# Side-chain swaps in a minibinder against Csm2

The target was Csm2, a Cms protein that serves as a small subunit of type III-A CRISPR complexes. The binding site lay across its helices, where aromatic and aliphatic side chains were bordered by charged ones.

Target sequence: MSNGGLPKIVFWADEKAEMINPDLFSTVAEAWAKKIKEVGKIAKDKNKISQIRKFYDEVLLFSDRVKNEDQFKKMLPYLKMLNAKAAYADGRNHITKEFKDFIQDCVSLVNTKKDFDIFVKFFEAFMGFYRYYDELFDRRMRR

Starting minibinder, 63 residues: MTEKERKAEEFLERFDESMKRWARGEIDEPVPTETIKEVLRSFIEMTTDEEQRREYKSLLEAA

The two are predicted to dock like this:
Amino acid sequence: MSNGGLPKIVFWADEKAEMINPDLFSTVAEAWAKKIKEVGKIAKDKNKISQIRKFYDEVLLFSDRVKNEDQFKKMLPYLKMLNAKAAYADGRNHITKEFKDFIQDCVSLVNTKKDFDIFVKFFEAFMGFYRYYDELFDRRMRR
Amino acid sequence: MTEKERKAEEFLERFDESMKRWARGEIDEPVPTETIKEVLRSFIEMTTDEEQRREYKSLLEAA
């Protein structure tokens, strides 16, 4: 499997009813965070939290300024530049394919302001789990 | 680092700084169109992956 058994990223359980996937901020976020951290360690310490945070911080910049659907549609091309940056970072061996896939999969699901709001929260949940696993591995290496 | 990699990093730094200035309300647009084009042209020149190149070209045409 190209995704290594990772759960599919799906934002909506029922978009019409505005029902978010109940596993998104828990099981899905954690599985991706754990896998991305693990493969990064195996690949001679790729996916450093500083590299991952650059992408998250950019998403937060959009979140701070984009408050409605009109603003979102004007900014959507700049959000899609995350795909280009992820592919570049992968080509520079800063990140692994798994994190590139994470970014590309998420961005492909963001078509409305509501989608973007879920993406911001999902990425936040991902970062929480990623920080946990990074600290766990970092604590062991500090010995 | 090759010269192509250095230029790509310079354009990315300009991109990133523009985004920060926009978020602070210092400028009205996130990134100048020319900076976007420079980043994408640099990526197109550097990549050996044809699928990636097609994706970059698609984004460049949209800019």

All structures and binding outcomes were computed predictions, and none was measured. Each candidate was made from, and compared with, the best design so far, called the working design.

## Helix 1 and its neighbours at the hydrophobic patch

The first candidate carried F15->V in helix 1, where the phenylalanine had rested against target M81 and K85. The swap probably impaired binding severely, according to the prediction. No reliable bound arrangement emerged, suggesting that valine was too short to replace the ring.

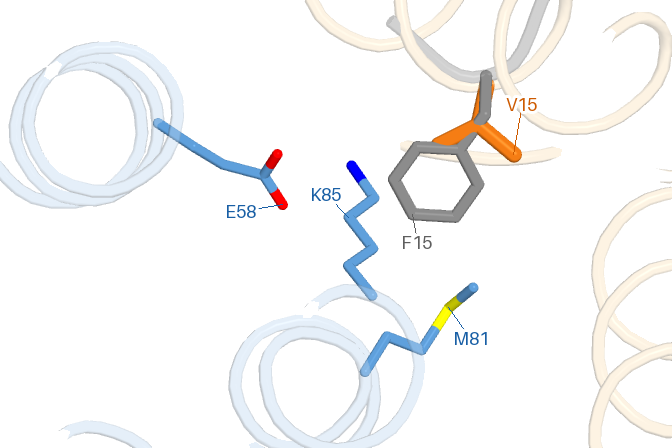
F15->V near target E58, M81 and K85, with the old side chain gray, the new one orange and target residues blue. In every panel, a dashed line is a polar contact in that particular model; the description keeps to bonds found in a majority of the models.

The next candidate combined K20->W, Q52->F and L59->Q. K20 had no consistent partner, while in helix 3 Q52 lay against target A87 and L59 grazed target K80 and A84. When binding was examined, the computed result was a large loss relative to the working design. The complex could not be modelled with confidence, and no single swap could be blamed.

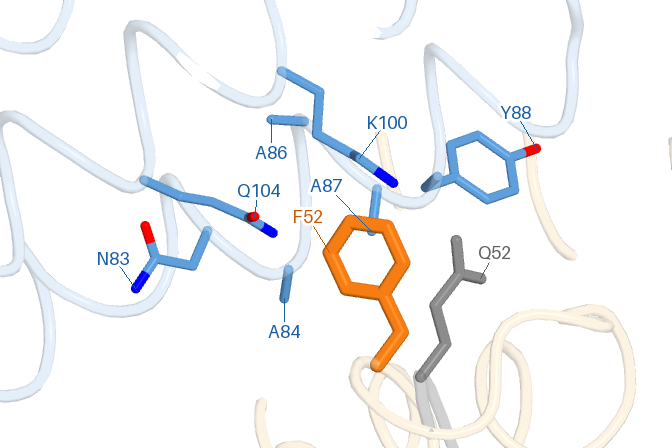
Q52->F, laid onto the earlier design's pose, near target A87, Y88, K100 and Q104.

A23->L enlarged a helix 1 residue that had touched only target L61. Introducing it gave a large improvement in predicted binding. The leucine reached target L61, F62, R65 and M75, probably burying nonpolar surface that alanine had left open. Binder V31 also gained a backbone hydrogen bond to target Y78, although the start of helix 1 lost some contacts with target Y88 and R92. The swap was carried forward.

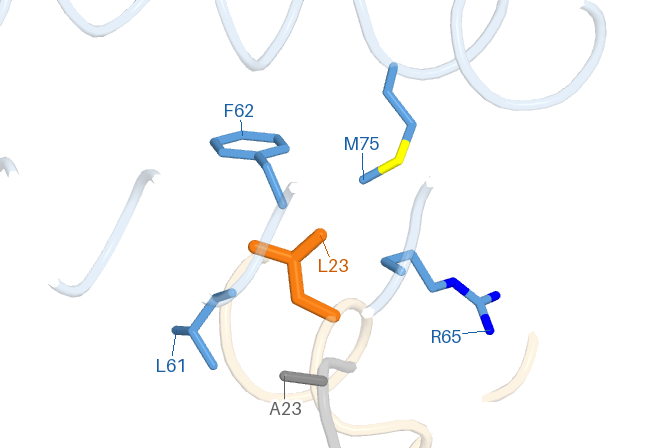
A23->L beside target L61, F62, R65 and M75.

I36->W altered a helix 2 residue nestled against target P77, Y78 and M81. When modelled, it appeared to impair binding greatly. No dependable placement was found, possibly because the bulky indole did not fit the space that isoleucine had occupied.

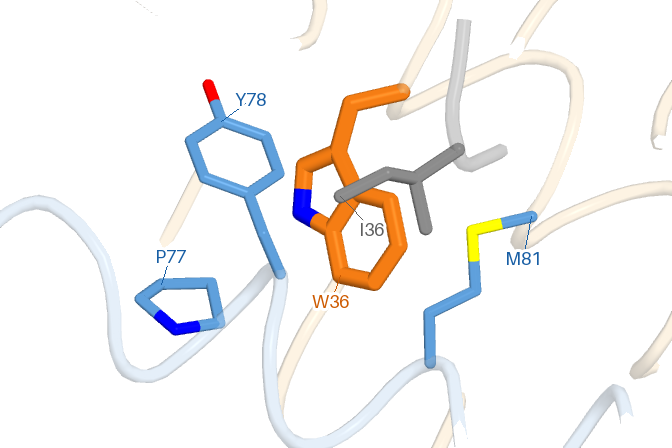
I36->W beside target P77, Y78 and M81.

## Helix 3 and the polar rim

E55->S removed a glutamate that had formed a salt bridge with target K100 and a hydrogen bond with target Q104. For this candidate, predicted binding deteriorated sharply. Serine only brushed target Q104, and apparently lacked the reach and charge to replace those interactions.

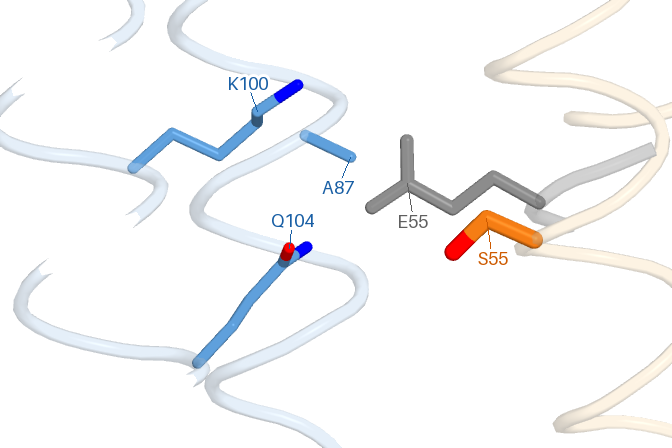
E55->S near target A87, K100 and Q104.

E55->D shortened the same partner of target K100 and Q104 by one carbon while keeping its charge. This form was predicted to perform far worse than the working design. Aspartate made only marginal contact with either residue, implying that charge without reach was insufficient.

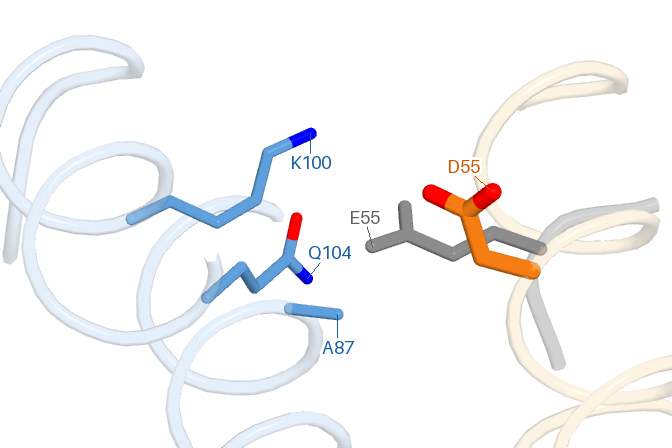
E55->D near target A87, K100 and Q104.

Q52->H replaced a glutamine that was hydrogen-bonded to the backbone of target A87. The swap probably improved binding, as computed. Histidine lay against target A87, D90 and K100 and formed a hydrogen bond with D90, while binder E51 gained a salt bridge to target K100. A ring able both to pack and to hydrogen-bond seemed to suit this rim, and H52 joined L23 in the working design.

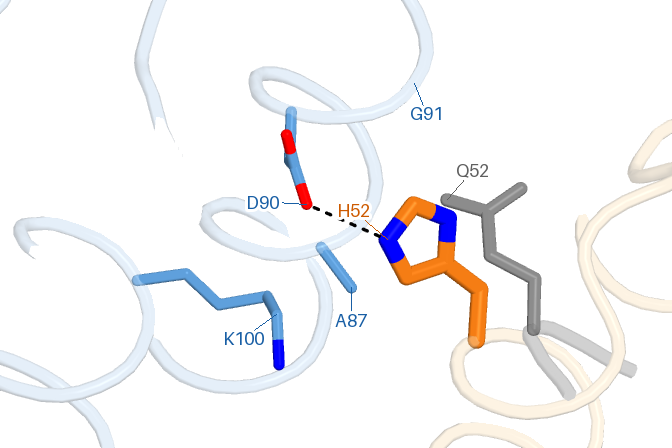
Q52->H among target A87, D90, G91 and K100.

E9->L, H52->E and E55->F came together. E9 in helix 1 had paired with target R92, H52 with target D90, and E55 with target K100 and Q104. Binding was assessed, and the prediction was a heavy loss against the working design. No trustworthy complex resulted. Removing salt bridges and placing an acid near target D90 were plausible causes, but their effects were not separated.

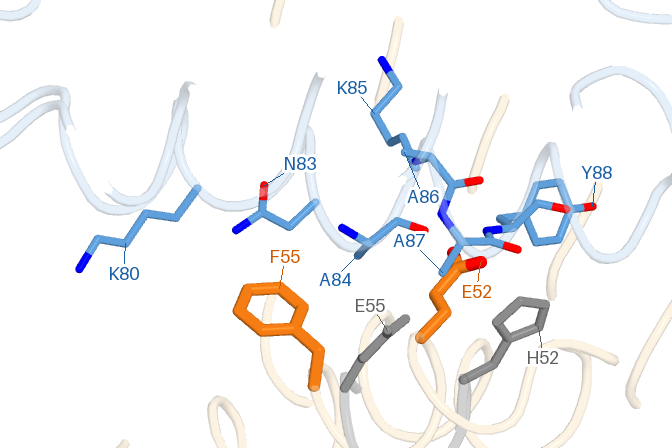
H52->E and E55->F, laid onto the earlier design's pose, near target N83, A84, A87 and Y88.

E55->V put a small nonpolar side chain in place of the links to target K100 and Q104. Introducing it produced essentially no shift in predicted binding. Valine settled against target N83, and this packing may have offset the lost polar bonds as serine and aspartate had not. The working design kept E55.

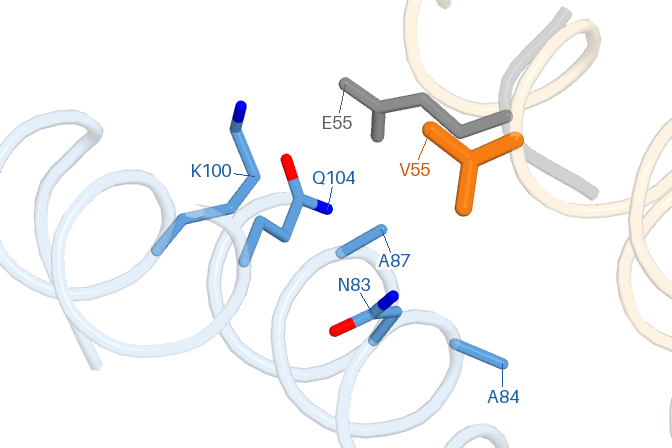
E55->V near target N83, A87, K100 and Q104.

## The central face and adjoining loop

M19->L changed a helix 1 methionine that had contacted target E58 and F62. In the model, the swap appeared to leave binding about the same. Leucine kept target F62 and exchanged target E58 for Y78, apparently an even trade between similar hydrophobic side chains. The working design was unchanged.

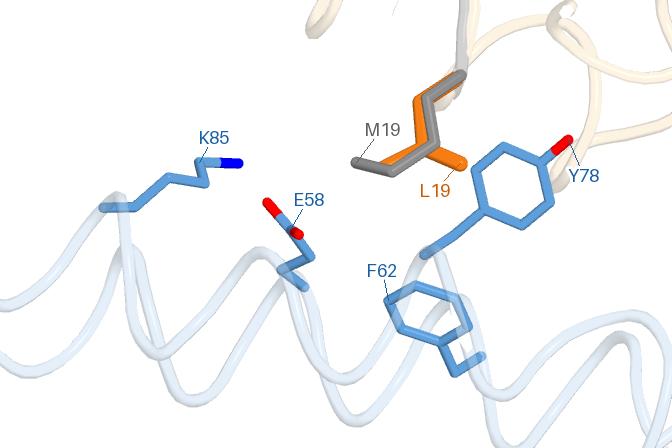
M19->L near target E58, F62, Y78 and K85.

Another candidate combined M19->R, L40->F and Y56->L. M19 had touched target E58 and F62, and L40 target M81, while Y56 had covered target A84 and A87 and hydrogen-bonded to the backbone of target Y88. For this variant, binding was expected to deteriorate greatly. The binder could not be placed reliably. A buried charge, crowding or the missing tyrosine hydroxyl could each have contributed.

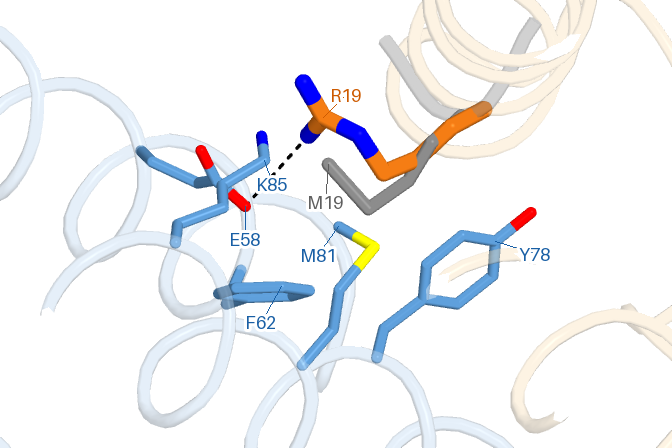
M19->R near target E58, F62, Y78 and M81.

P30->L replaced a loop proline lying against target K74 and Y78. This form performed far worse than the working design in the prediction. Leucine retained only target Y78, and hydrogen bonds from binder W22 to target R65 and from binder E55 to target Q104 disappeared. Proline's rigidity may have helped position the wider interface.

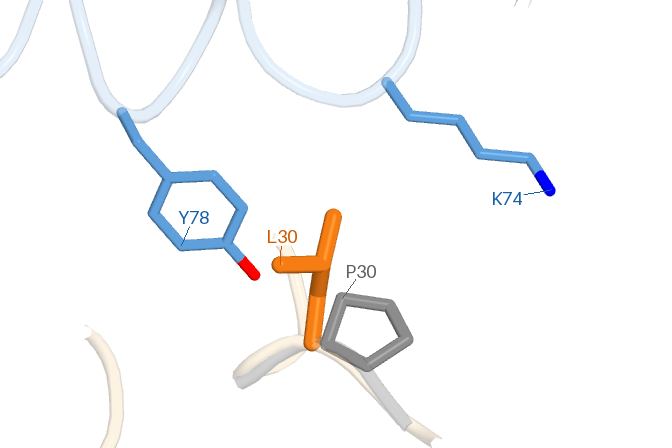
P30->L beside target K74 and Y78.

L23->P exchanged the leucine that covered target L61, F62 and R65. The swap was predicted to impair binding severely. Proline only skimmed target R65, and binder W22 lost its packing against target Y78. Lost hydrophobic coverage was a likely cause, perhaps compounded by distortion of helix 1.

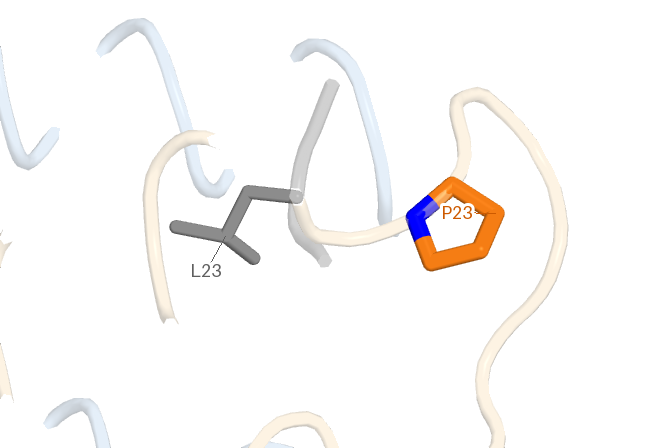
L23->P, with the old binder laid onto the new pose and no target residue near enough to be drawn.

M19->L was then combined with I36->V and M46->Q. M19 had met target E58 and F62, I36 target P77, Y78 and M81, and M46 target Y88. On examination, the computed result was a gain in binding over the working design, and all three swaps were carried forward. L19 contacted target F62 and Y78, V36 kept target Y78 and M81, and Q46 stayed against target Y88, which also regained contacts with binder A8 and E9. Because M19->L alone had been neutral, the gain presumably involved one or both helix 2 swaps, but the contacts did not establish how.

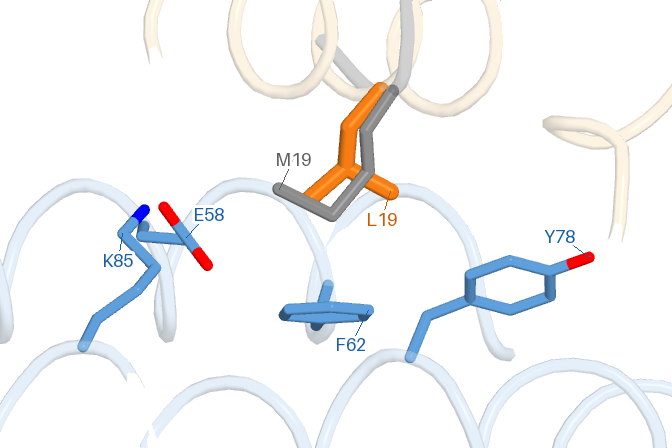
M19->L in the combined candidate, near target E58, F62, Y78 and K85.

L23->V, V36->S and L40->I were tried together. L23 had spanned target L61, F62 and R65, V36 had touched target Y78 and M81, and L40 had also met target M81. Introducing them brought a steep decline in predicted binding. V23 reached only target L61, S36 scarcely met its former partners, and I40 still contacted target M81. Reduced nonpolar coverage at positions 23 and 36 was a reasonable explanation, though neither swap was isolated.

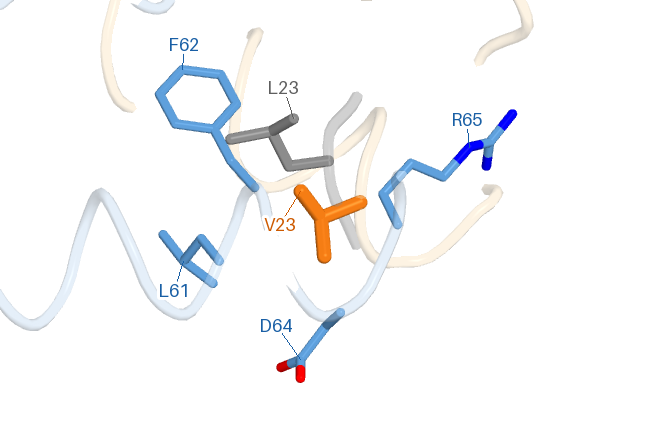
L23->V near target L61, F62, D64 and R65.

L40->K placed a charged side chain where leucine had leaned on target M81. As modelled, it appeared to weaken binding greatly. No credible bound arrangement remained, probably reflecting the cost of burying lysine in a nonpolar environment.

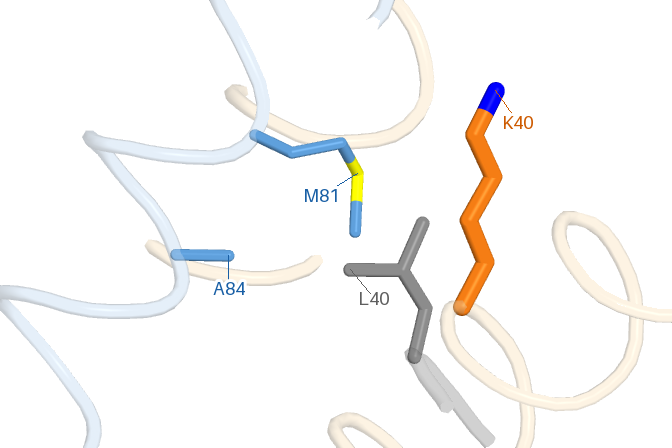
L40->K beside target M81 and A84.

## The interface as a whole

The best design carried M19->L, A23->L, I36->V, M46->Q and Q52->H. It was predicted to bind far better than the starting design, and its interface was modelled with confidence.

Final sequence: MTEKERKAEEFLERFDESLKRWLRGEIDEPVPTETVKEVLRSFIEQTTDEEHRREYKSLLEAA

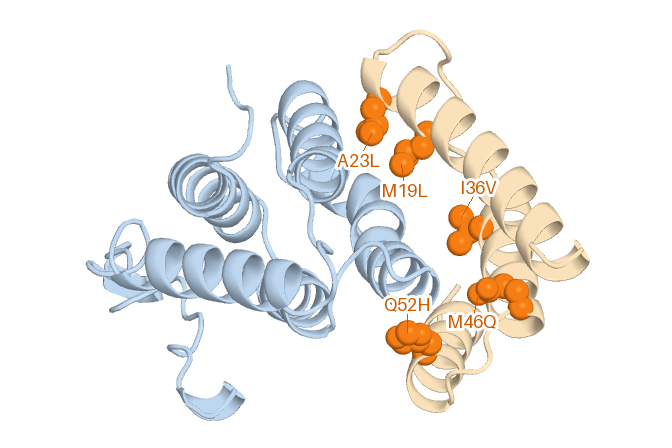
The final complex, with the target pale blue, the binder pale orange and side chains that differ from the start as orange spheres.

The predictions favored a closely fitted hydrophobic face over target L61, F62, Y78 and M81. On the binder, this meant leucine at 23, the largest gain from a single swap, together with phenylalanine at 15, methionine or leucine at 19, isoleucine or valine at 36, leucine at 40 and proline at loop position 30. Binder L12, F43 and Y56 lay around target Y88, and binder E9 and D16 paired with target R92 and K85, although none of these was tested alone.

At the rim, the predictions favored histidine at binder position 52, facing target D90. Position 55 accepted either a glutamate long enough to reach target K100 and Q104 or a valine resting against target N83. The predictions argued against short polar residues at 55, valine at 15, tryptophan at 36, lysine at 40, proline at 23 and leucine in place of the loop proline.